The binder covers a mostly helical face of a DUF2960 domain-containing protein from Ferrimonadaceae. The surface runs along a helix from R40 to S51, through the loop residues T52 and R53, and on to a second helical stretch bearing D60 and F61. It mixes charged and amide side chains with the hydrophobic M43, L44, V48, M50 and F61. All structures and binding effects described here are computed, and none rests on experimental measurement.

The target sequence is: MALKLQYTYKGHTKVVGYANDKHHSMFEAAAAAEGLDLKRYQMLEQQVQMSTRDKKAHRDFRDNYFRDLGFSDIQVIRDEA

The starting antibody Fv is: VH: DVQLQESGPSLVKPSQTLSLTCSVTGDSSLLIFYSWIRKFPGNRLEYMGYVDWDGKAKYNPSLKSRISITRDTSKNQYYLDLNSVTTEDTATYYCANISLGYWGQGTLVTVSA VL: DIVLTQSPATLSVTPGNSVSLSCRASQSVSNRLHWYQQKSHESPRLLIKYASERASGIPSRFRGRGRGTRFRLSINSVETEDFGMYFCQQNNRFPLTFGGGTKLEIK

The predicted pose of the binder on its target:
């Protein structure tokens, strides 16, 4: 089953191949597709991981970070049609 | 890189409020959690609490009624206020981001009449 | 609060030899146990995060292992710069807590 990644980056919607075993999340995959380095994100996210177990805080931080990078509507879709 | 530096009084009288400032220099945008830790005589470490990037704070329950941690983003500073101190609050106080391993050099605060 | 008990309190070793430090948690902390070094007149330095992950710039002679309630920090071929205090710290439940420390000193 082939998976695709759909996302909007800086106003442009793209669809790329998605290999689930290559990336831990669709957010990592979207950043890789745009050639973005996530070292800074990982450093910031580590602070959330080590400071709180609140899942909403984790999700909100991730979503805000990727929105500030220019992403929206990141999703995995199936190429069945 | 980020540097943290504590400042404030080294001597506080019992029943007063201990107020410390942590100044953040370097790439301050790397920090999103702002913590205070203290080390008592005898090498016991206590995590006091934090304020986060959204301005929300969480405190060690042992200090809940006495502690306030706040920040001023425009000054790249954050603060500790500890009310109603006793001699048991004598300690070295660190501002830190323990997850990234950034610590200030520590400041000794003695509570004495 | 989760209590972390470190043993031994003091560990004397000749440089070149290897040591192992123990940290026991009063309840499971999963892998959320971290190790710090603190030398005299210095701030704590992060060595190991998440039980076994070396922090940036930490020499490979430092190794962590464990899960749940029992954790160990190993230092292979101790160097003179390694003497000082070692603390474990958990972040599985708030408040974050530290162990009482192990002093590593020259034999």
């Amino acid at each position: 089953m082939a998976l695709k990644l759909q996302y909007t980056y800086k106003g442009h919607t793209k669809v790329v191949g998605y290999a689930n075993d290559k990336h831990h999340s669709m957010f990592e995959a979207a950043a890789a597709a745009e050639g973005l380095d996530l070292k800074r994100y990982q450093m910031l996210e580590q602070q959330v991981q080590m400071s709180t177990r609140d899942k909403k805080a984790h999700r909100d931080f991730r979503d805000n970070y990727f929105r500030d990078l220019g992403f929206s509507d990141i999703q995995v879709i199936r190429d069945e049609a | 890189d980020v540097q943290l530096q504590e400042s404030g009084p080294s001597l506080v009288k019992p029943s007063q409020t201990l107020s410390l400032t942590c100044s953040v220099t370097g790439d301050s945008s790397l920090l999103i959690f702002y913590s205070w830790i203290r080390k008592f005589p005898g090498n016991r470490l206590e995590y006091m609490g934090y304020v986060d990037w959204d301005g929300k704070a969480k405190y060690n329950p042992s200090l809940k009624s006495r502690i306030s941690i706040t920040r001023d983003t425009s000054k790249n500073q954050y603060y500790l206020d500890l009310n109603s101190v006793t001699t048991e609050d004598t300690a070295t106080y660190y501002c830190a981001n323990i997850s990234l391993g950034y610590w200030g050099q520590g400041t000794l605060v003695t509570v004495s009449a | 609060d989760i209590v972390l008990t470190q043993s031994p309190a003091t560990l004397s070793v000749t440089p070149g030899n290897s040591v192992s430090l123990s940290c026991r948690a009063s309840q499971s902390v999963s892998n959320r146990l971290h190790w710090y070094q603190q030398k005299s007149h210095e701030s704590p330095r992060l060595l190991i995060k998440y039980a076994s992950e070396r922090a940036s710039g930490i020499p490979s002679r430092f190794r962590g292992r464990g899960r749940g309630t029992r954790f160990r920090l190993s230092i292979n071929s101790v160097e003179t710069e390694d003497f000082g205090m070692y603390f474990c710290q958990q972040n599985n439940r708030f408040p974050l807590t530290f162990g009482g420390g192990t002093k590593l000193e020259i034999k």

Binder residues carry the prefix VH or VL, numbered sequentially along each chain, and unprefixed residues belong to the target. Each round is compared with the baseline, the best design up to that point.

Round 1 combines VH L30W, VH I32S, VH Y50Q and VL L96Y, and is predicted to weaken binding. In the baseline, VH L30 rests against M43 and VH I32 against L44, Q47 and F61, while both hydrogen-bond to Q47 through their backbones. The other two positions only graze the target. The variant has no reliable pose, so any explanation is an inference: tryptophan may crowd the helix, and serine offers little to a hydrophobic patch.

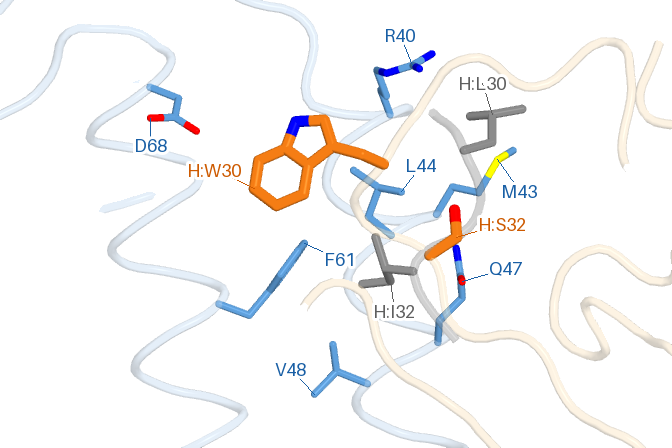
VH L30W and VH I32S, laid onto the baseline pose near M43, L44, Q47 and F61, with old side chains gray, new ones orange and target residues blue. In every panel, a dashed line is a polar contact in that particular model; the text goes by what most predictions agree on, which may be fewer bonds.

Round 2 makes VL H34L, VL Y50T and VL N92T, which are expected to reduce affinity. The rings of VL H34 and VL Y50 both lie against M50, whereas the leucine hardly reaches it and the threonine makes no lasting contact. VL T92 also gives up the asparagine's hydrogen bonds to R53. The light chain's hold loosens at both target residues, and either could account for the loss.

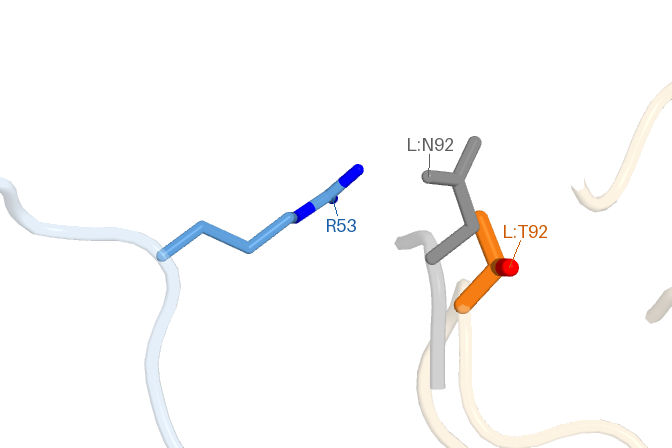
VL N92T beside target R53.

In round 3, VH S99P, VH L100K and VL R32N leave predicted binding about the same. Proline keeps contact with Q47 and M50 but loses the backbone bond to Q46, and lysine largely withdraws from M43 and Q47. Replacing VL R32 removes a positive charge close to R53, along with a bond to the Q49 backbone. Elsewhere, hydrogen bonds to R40 and R53 go and one to T52 appears. Gains and losses may cancel, and the baseline is kept.

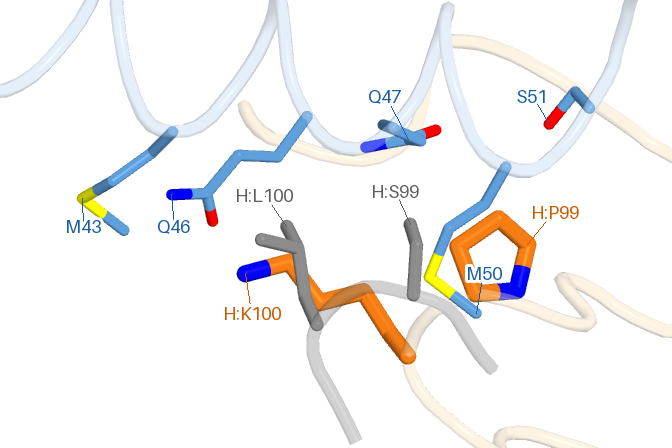
VH S99P and VH L100K with M43, Q46, Q47 and M50.

Round 4 tests VL N91Q alone, with no clear difference by the score. The longer amide still lies against M50 but no longer bonds to its backbone, and VL R32 loses its bond to Q49. Neither bond appears essential. The change is not adopted.

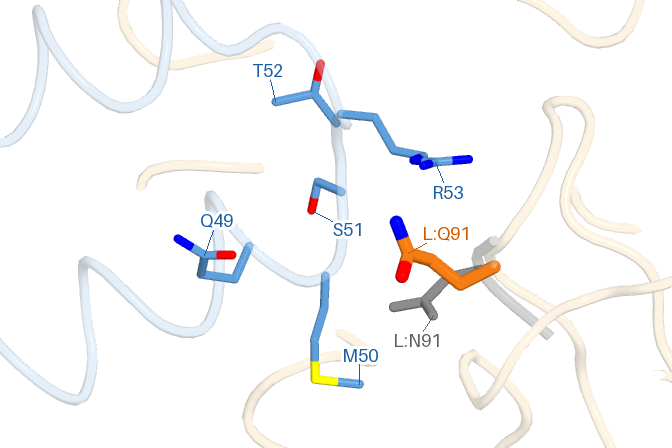
VL N91Q beside the target stretch from Q49 to R53.

Round 5 brings together VH S29P, VH L31D, VH I32V and VH S99A, for a predicted loss. No dependable pose emerges. Proline cannot offer the hydroxyl of VH S29, which hydrogen-bonds to R40, and it may also distort CDR-H1 just as that loop takes on a new charge and a smaller side chain at VH 32. The effect of alanine at VH 99 cannot be separated from these.

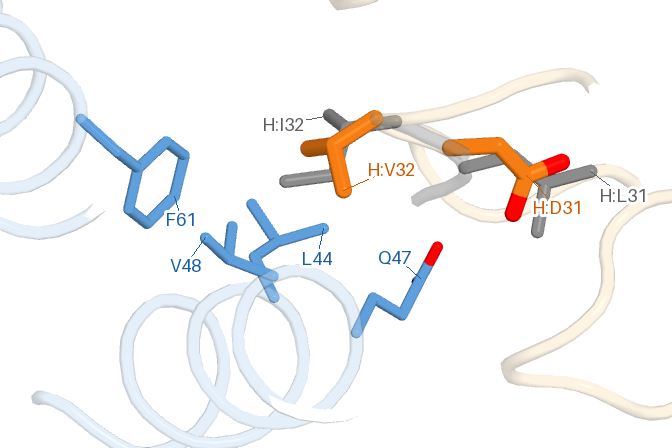
VH I32V and VH L31D near L44, Q47, V48 and F61.

With VH I32T, VL R32K, VL N91S and VL L96I, the round 6 variant is far less likely to bind, by the model. Its placement is again uncertain. Threonine puts a hydroxyl where isoleucine meets L44 and F61, a plausible cost, while the light-chain changes alter residues facing Q49, M50 and R53. No single change can be blamed.

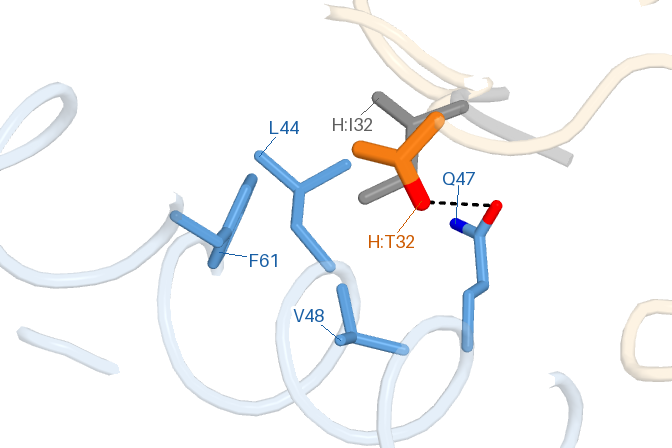
VH I32T with L44, Q47, V48 and F61.

Round 7 makes the single change VH F33Y, which is predicted to strengthen binding. Like phenylalanine, tyrosine covers Q47, V48 and S51 and keeps the backbone bond to Q47. The added hydroxyl finds no evident partner, although VH W53 now touches D60. The contacts do not fully explain the gain, but a ring with a polar tip may suit this partly polar surface. This variant becomes the baseline.

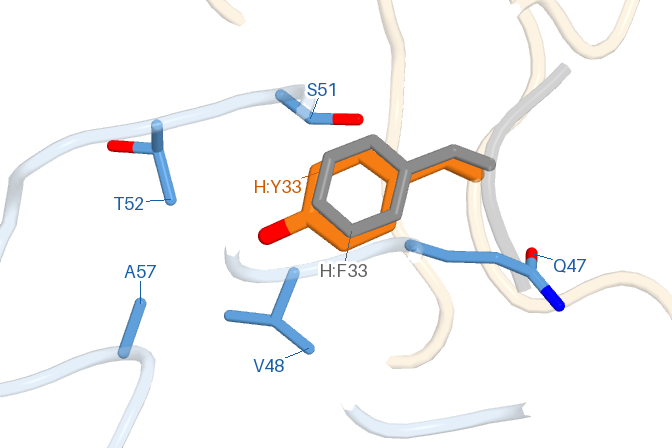
VH F33Y with Q47, V48, S51 and T52.

Round 8 introduces VH Y33R, VH S99I, VH L100D and VL N91Y, and the result is a large predicted loss. The model cannot settle on a pose. Two uncharged side chains that lie against Q47 become charged, and two small residues beside M50 become bulky. The cost of burying charge and of crowding the interface could both contribute.

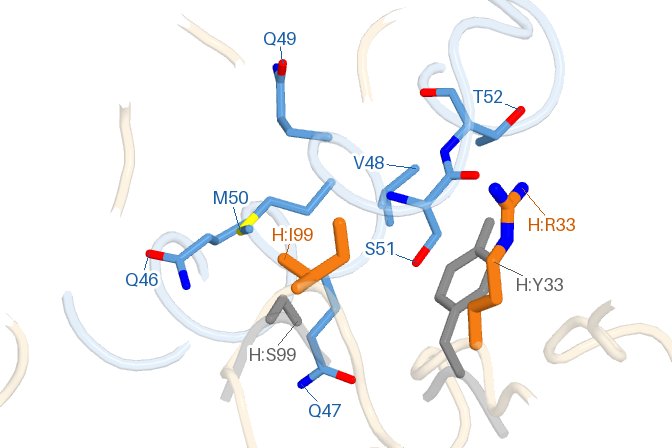
VH Y33R and VH S99I, laid onto the baseline pose along Q46 to T52.

Round 9 pairs VH Y33V with VH S99I and is inferior by the score. Valine retains the backbone bond and the contact with Q47 but falls short of V48 and S51. Isoleucine lies against Q46, Q47 and M50, without the backbone bond to Q46. VH Y50 picks up S51, while VH W53 leaves D60 and F61. The missing ring is a likely cause, though the isoleucine may share responsibility.

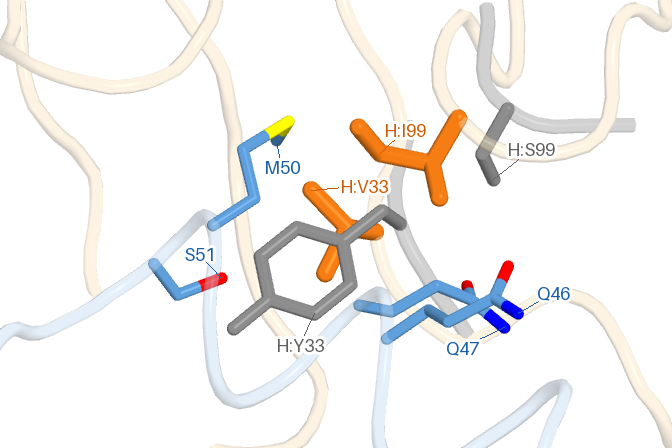
VH Y33V and VH S99I near Q46, Q47, M50 and S51, with the old binder laid onto the new pose.

In round 10, VH N97L on its own is expected to reduce affinity. Asparagine hydrogen-bonds to Q47, whereas leucine, similar in size but nonpolar, makes no steady contact. The backbone bonds from VH S99 to Q46 and from VL N92 to R53 also disappear. This suggests that Q47 needs a polar partner here, one that may help hold neighbouring loops in position.

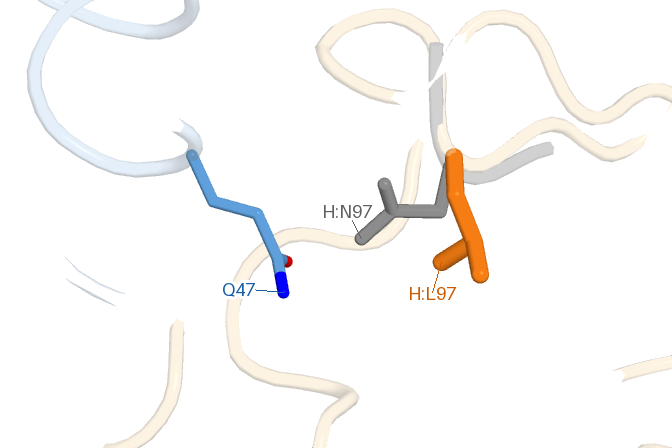
VH N97L beside target Q47.

Round 11 removes a hydroxyl with VL Y50F, and predicted affinity is essentially unchanged. The ring stays on M50 and also touches Q49; VL N91 gains a bond to the Q49 backbone, and VH W53 loses D60. The hydroxyl seems dispensable as long as the ring remains. The baseline keeps its tyrosine.

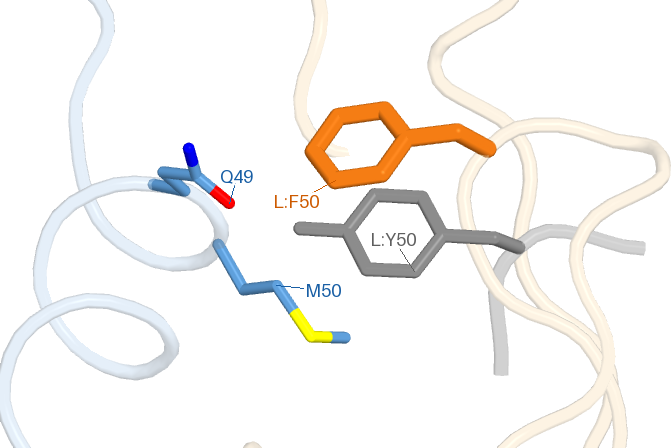
VL Y50F with Q49 and M50.

Round 12 combines VH S29E, VH I32V and VH S99Y, which are predicted to weaken binding. Locally, each looks reasonable: glutamate forms a salt bridge with R40, valine keeps the isoleucine's contacts, and tyrosine hydrogen-bonds to Q46. However, VH Y33 no longer lies against Q47, VL K49 loses its bond to Q46, and VL N92 loses its backbone bond to R53. The large residue at VH 99 may be displacing its neighbours, and the new salt bridge evidently does not compensate.

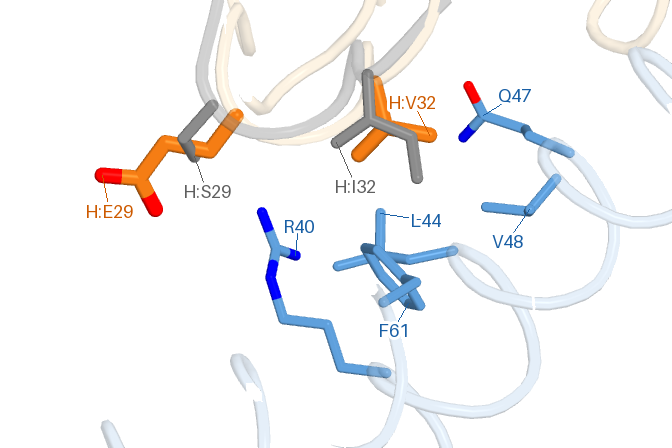
VH I32V and VH S29E with R40, L44, Q47 and F61.

The round 13 variant, carrying VH S29W, VH W53V and VH K56W, is less likely to bind, by the model. Tryptophan at VH 29 trades a hydrogen bond to R40 for packing against it. VH W53 spans V48, A57, D60 and F61 in the baseline, and valine holds none of them. Replacing VH K56 relieves a close approach to the target's own K56 but sacrifices a salt bridge with D60. The retreat of CDR-H2 from this patch probably contributes to the loss.

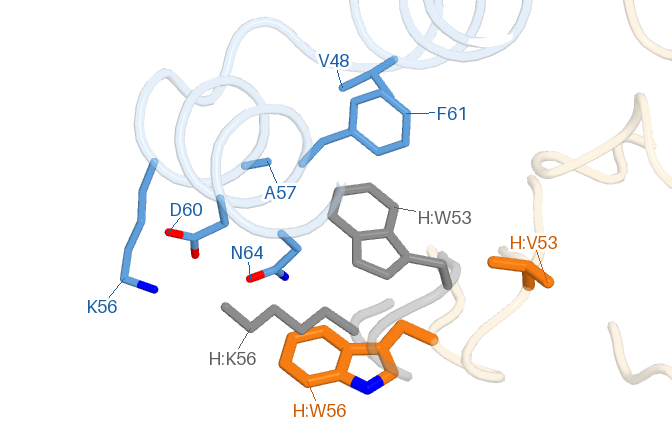
VH W53V and VH K56W near target V48, K56, D60 and F61.

Round 14 makes VL N91S and VL L96H, which together are expected to enhance affinity. Serine gives up the asparagine's packing and hydrogen bond at M50. Histidine, replacing a leucine that scarcely meets the target, lies against S51 and bonds to its backbone. VL Y50 gains a bond to the M50 backbone, while VL N92 loses its backbone bond to R53. Since VL N91S also appears in the round 6 loss, its value may depend on its companions, perhaps by making room for the histidine. Both changes are carried forward.

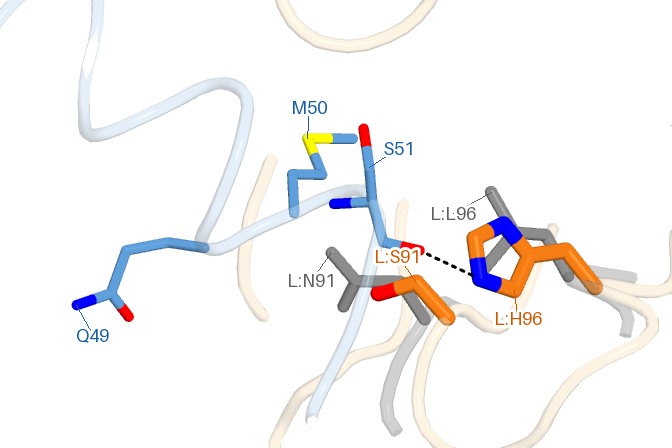
VL N91S and VL L96H with Q49, M50 and S51.

Round 15 applies VH L30V, VH L31Y, VH Y33W and VH L100V, and is predicted to weaken binding greatly. The new tyrosine reaches L44, F61, Y65 and D68, hydrogen-bonding to the last. Yet VH 30, 32 and 33 all lose their backbone bonds to Q47. VH V30 leaves R40 and M43, VH I32 leaves F61, VH W33 shifts toward T52, and VH V100 no longer reaches Q46. CDR-H1 appears to have slipped out of register, at a cost the new contacts cannot repay.

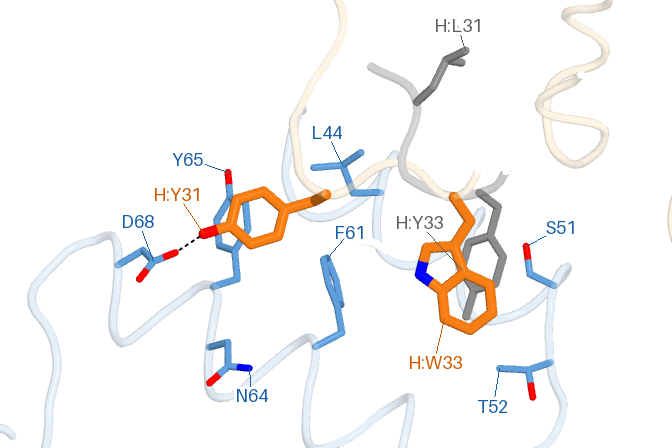
VH Y33W and VH L31Y with L44, S51, T52, F61, Y65 and D68.

Round 16 combines VH W53Y, VH D54K, VH I98L and VH S99A, for a predicted gain. Tyrosine keeps an aromatic contact with F61, though it gives up V48. Lysine brushes D60, where a positive charge should be more welcome than aspartate. Leucine at VH 98 remains marginal to M50, and alanine adds Q46 to the serine's contacts with Q47 and M50. VL R32 and VL N92 gain contacts with the M50 backbone and R53, respectively, while VL Y50 loses its bond to M50. The credit cannot be divided, and all four changes enter the baseline.

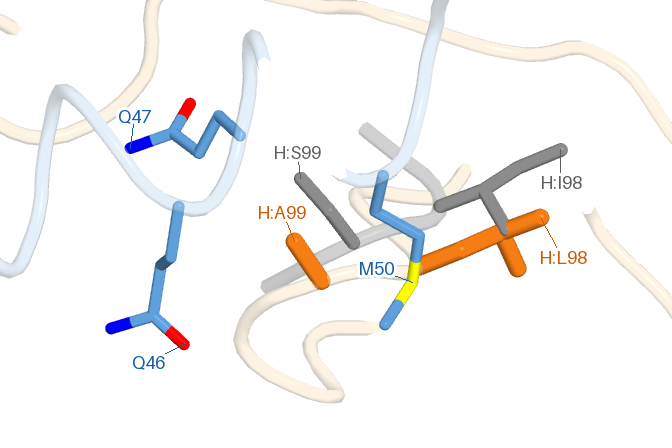
VH S99A and VH I98L with Q46, Q47 and M50.

Round 17 adds VH L31I, VH G55D and VH A57T, and is superior by the score. VH 31 only skims Q47 before and after, and the other two positions have no persistent contact in either form. The interface therefore does not explain the gain, which might come from loop conformation. These changes are retained.

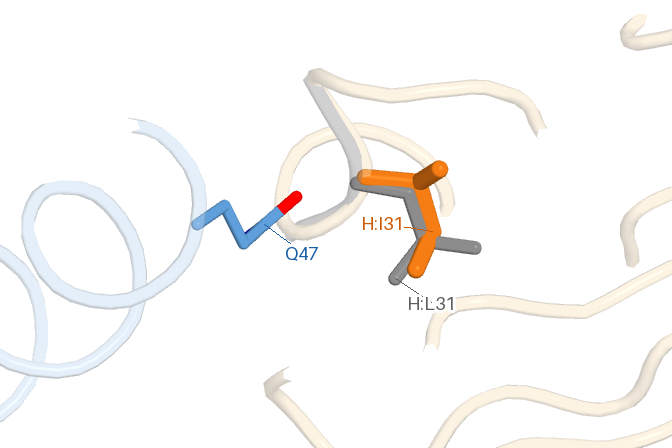
VH L31I beside target Q47.

The round 17 variant is the best design overall, with a confidently modelled interface and far better predicted binding than the start. It carries VH L31I, VH F33Y, VH W53Y, VH D54K, VH G55D, VH A57T, VH I98L, VH S99A, VL N91S and VL L96H.

Its sequence is: VH: DVQLQESGPSLVKPSQTLSLTCSVTGDSSLIIYYSWIRKFPGNRLEYMGYVDYKDKTKYNPSLKSRISITRDTSKNQYYLDLNSVTTEDTATYYCANLALGYWGQGTLVTVSA VL: DIVLTQSPATLSVTPGNSVSLSCRASQSVSNRLHWYQQKSHESPRLLIKYASERASGIPSRFRGRGRGTRFRLSINSVETEDFGMYFCQQSNRFPHTFGGGTKLEIK

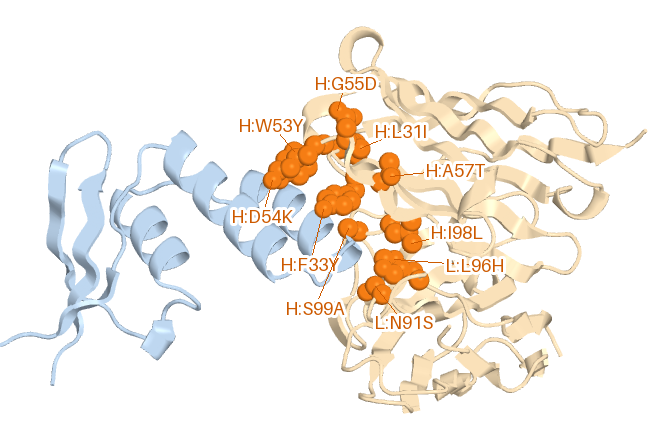
The whole final complex, with the target pale blue, the binder pale orange and side chains that differ from the start as orange spheres.

The predictions favor a binder organised around Q47, with backbone hydrogen bonds from VH 30, 32 and 33 and an asparagine at VH 97. Around this centre they favor aliphatic side chains at VH 30, 32 and 100, covering M43, L44 and F61, a tyrosine at VH 33 over V48 and S51, and an aromatic ring at VH 53 against F61. A compact residue suits VH 99. On the light chain, rings at VL 34 and VL 50 flank M50, and histidine at VL 96, paired with serine at VL 91, reaches S51. Polar partners complete the interface: VH D27 and VH S29 for R40, VL K49 for Q46, and VL N92 for R53.

The clearest thing to avoid, by the model, is replacing the amide at VH 97 with a nonpolar side chain such as leucine. The combined changes also argue, less directly, against shrinking the aromatic residues, placing polar residues at VH 32 or bulky ones at VH 99, and gaining peripheral contacts at the expense of the backbone bonds to Q47.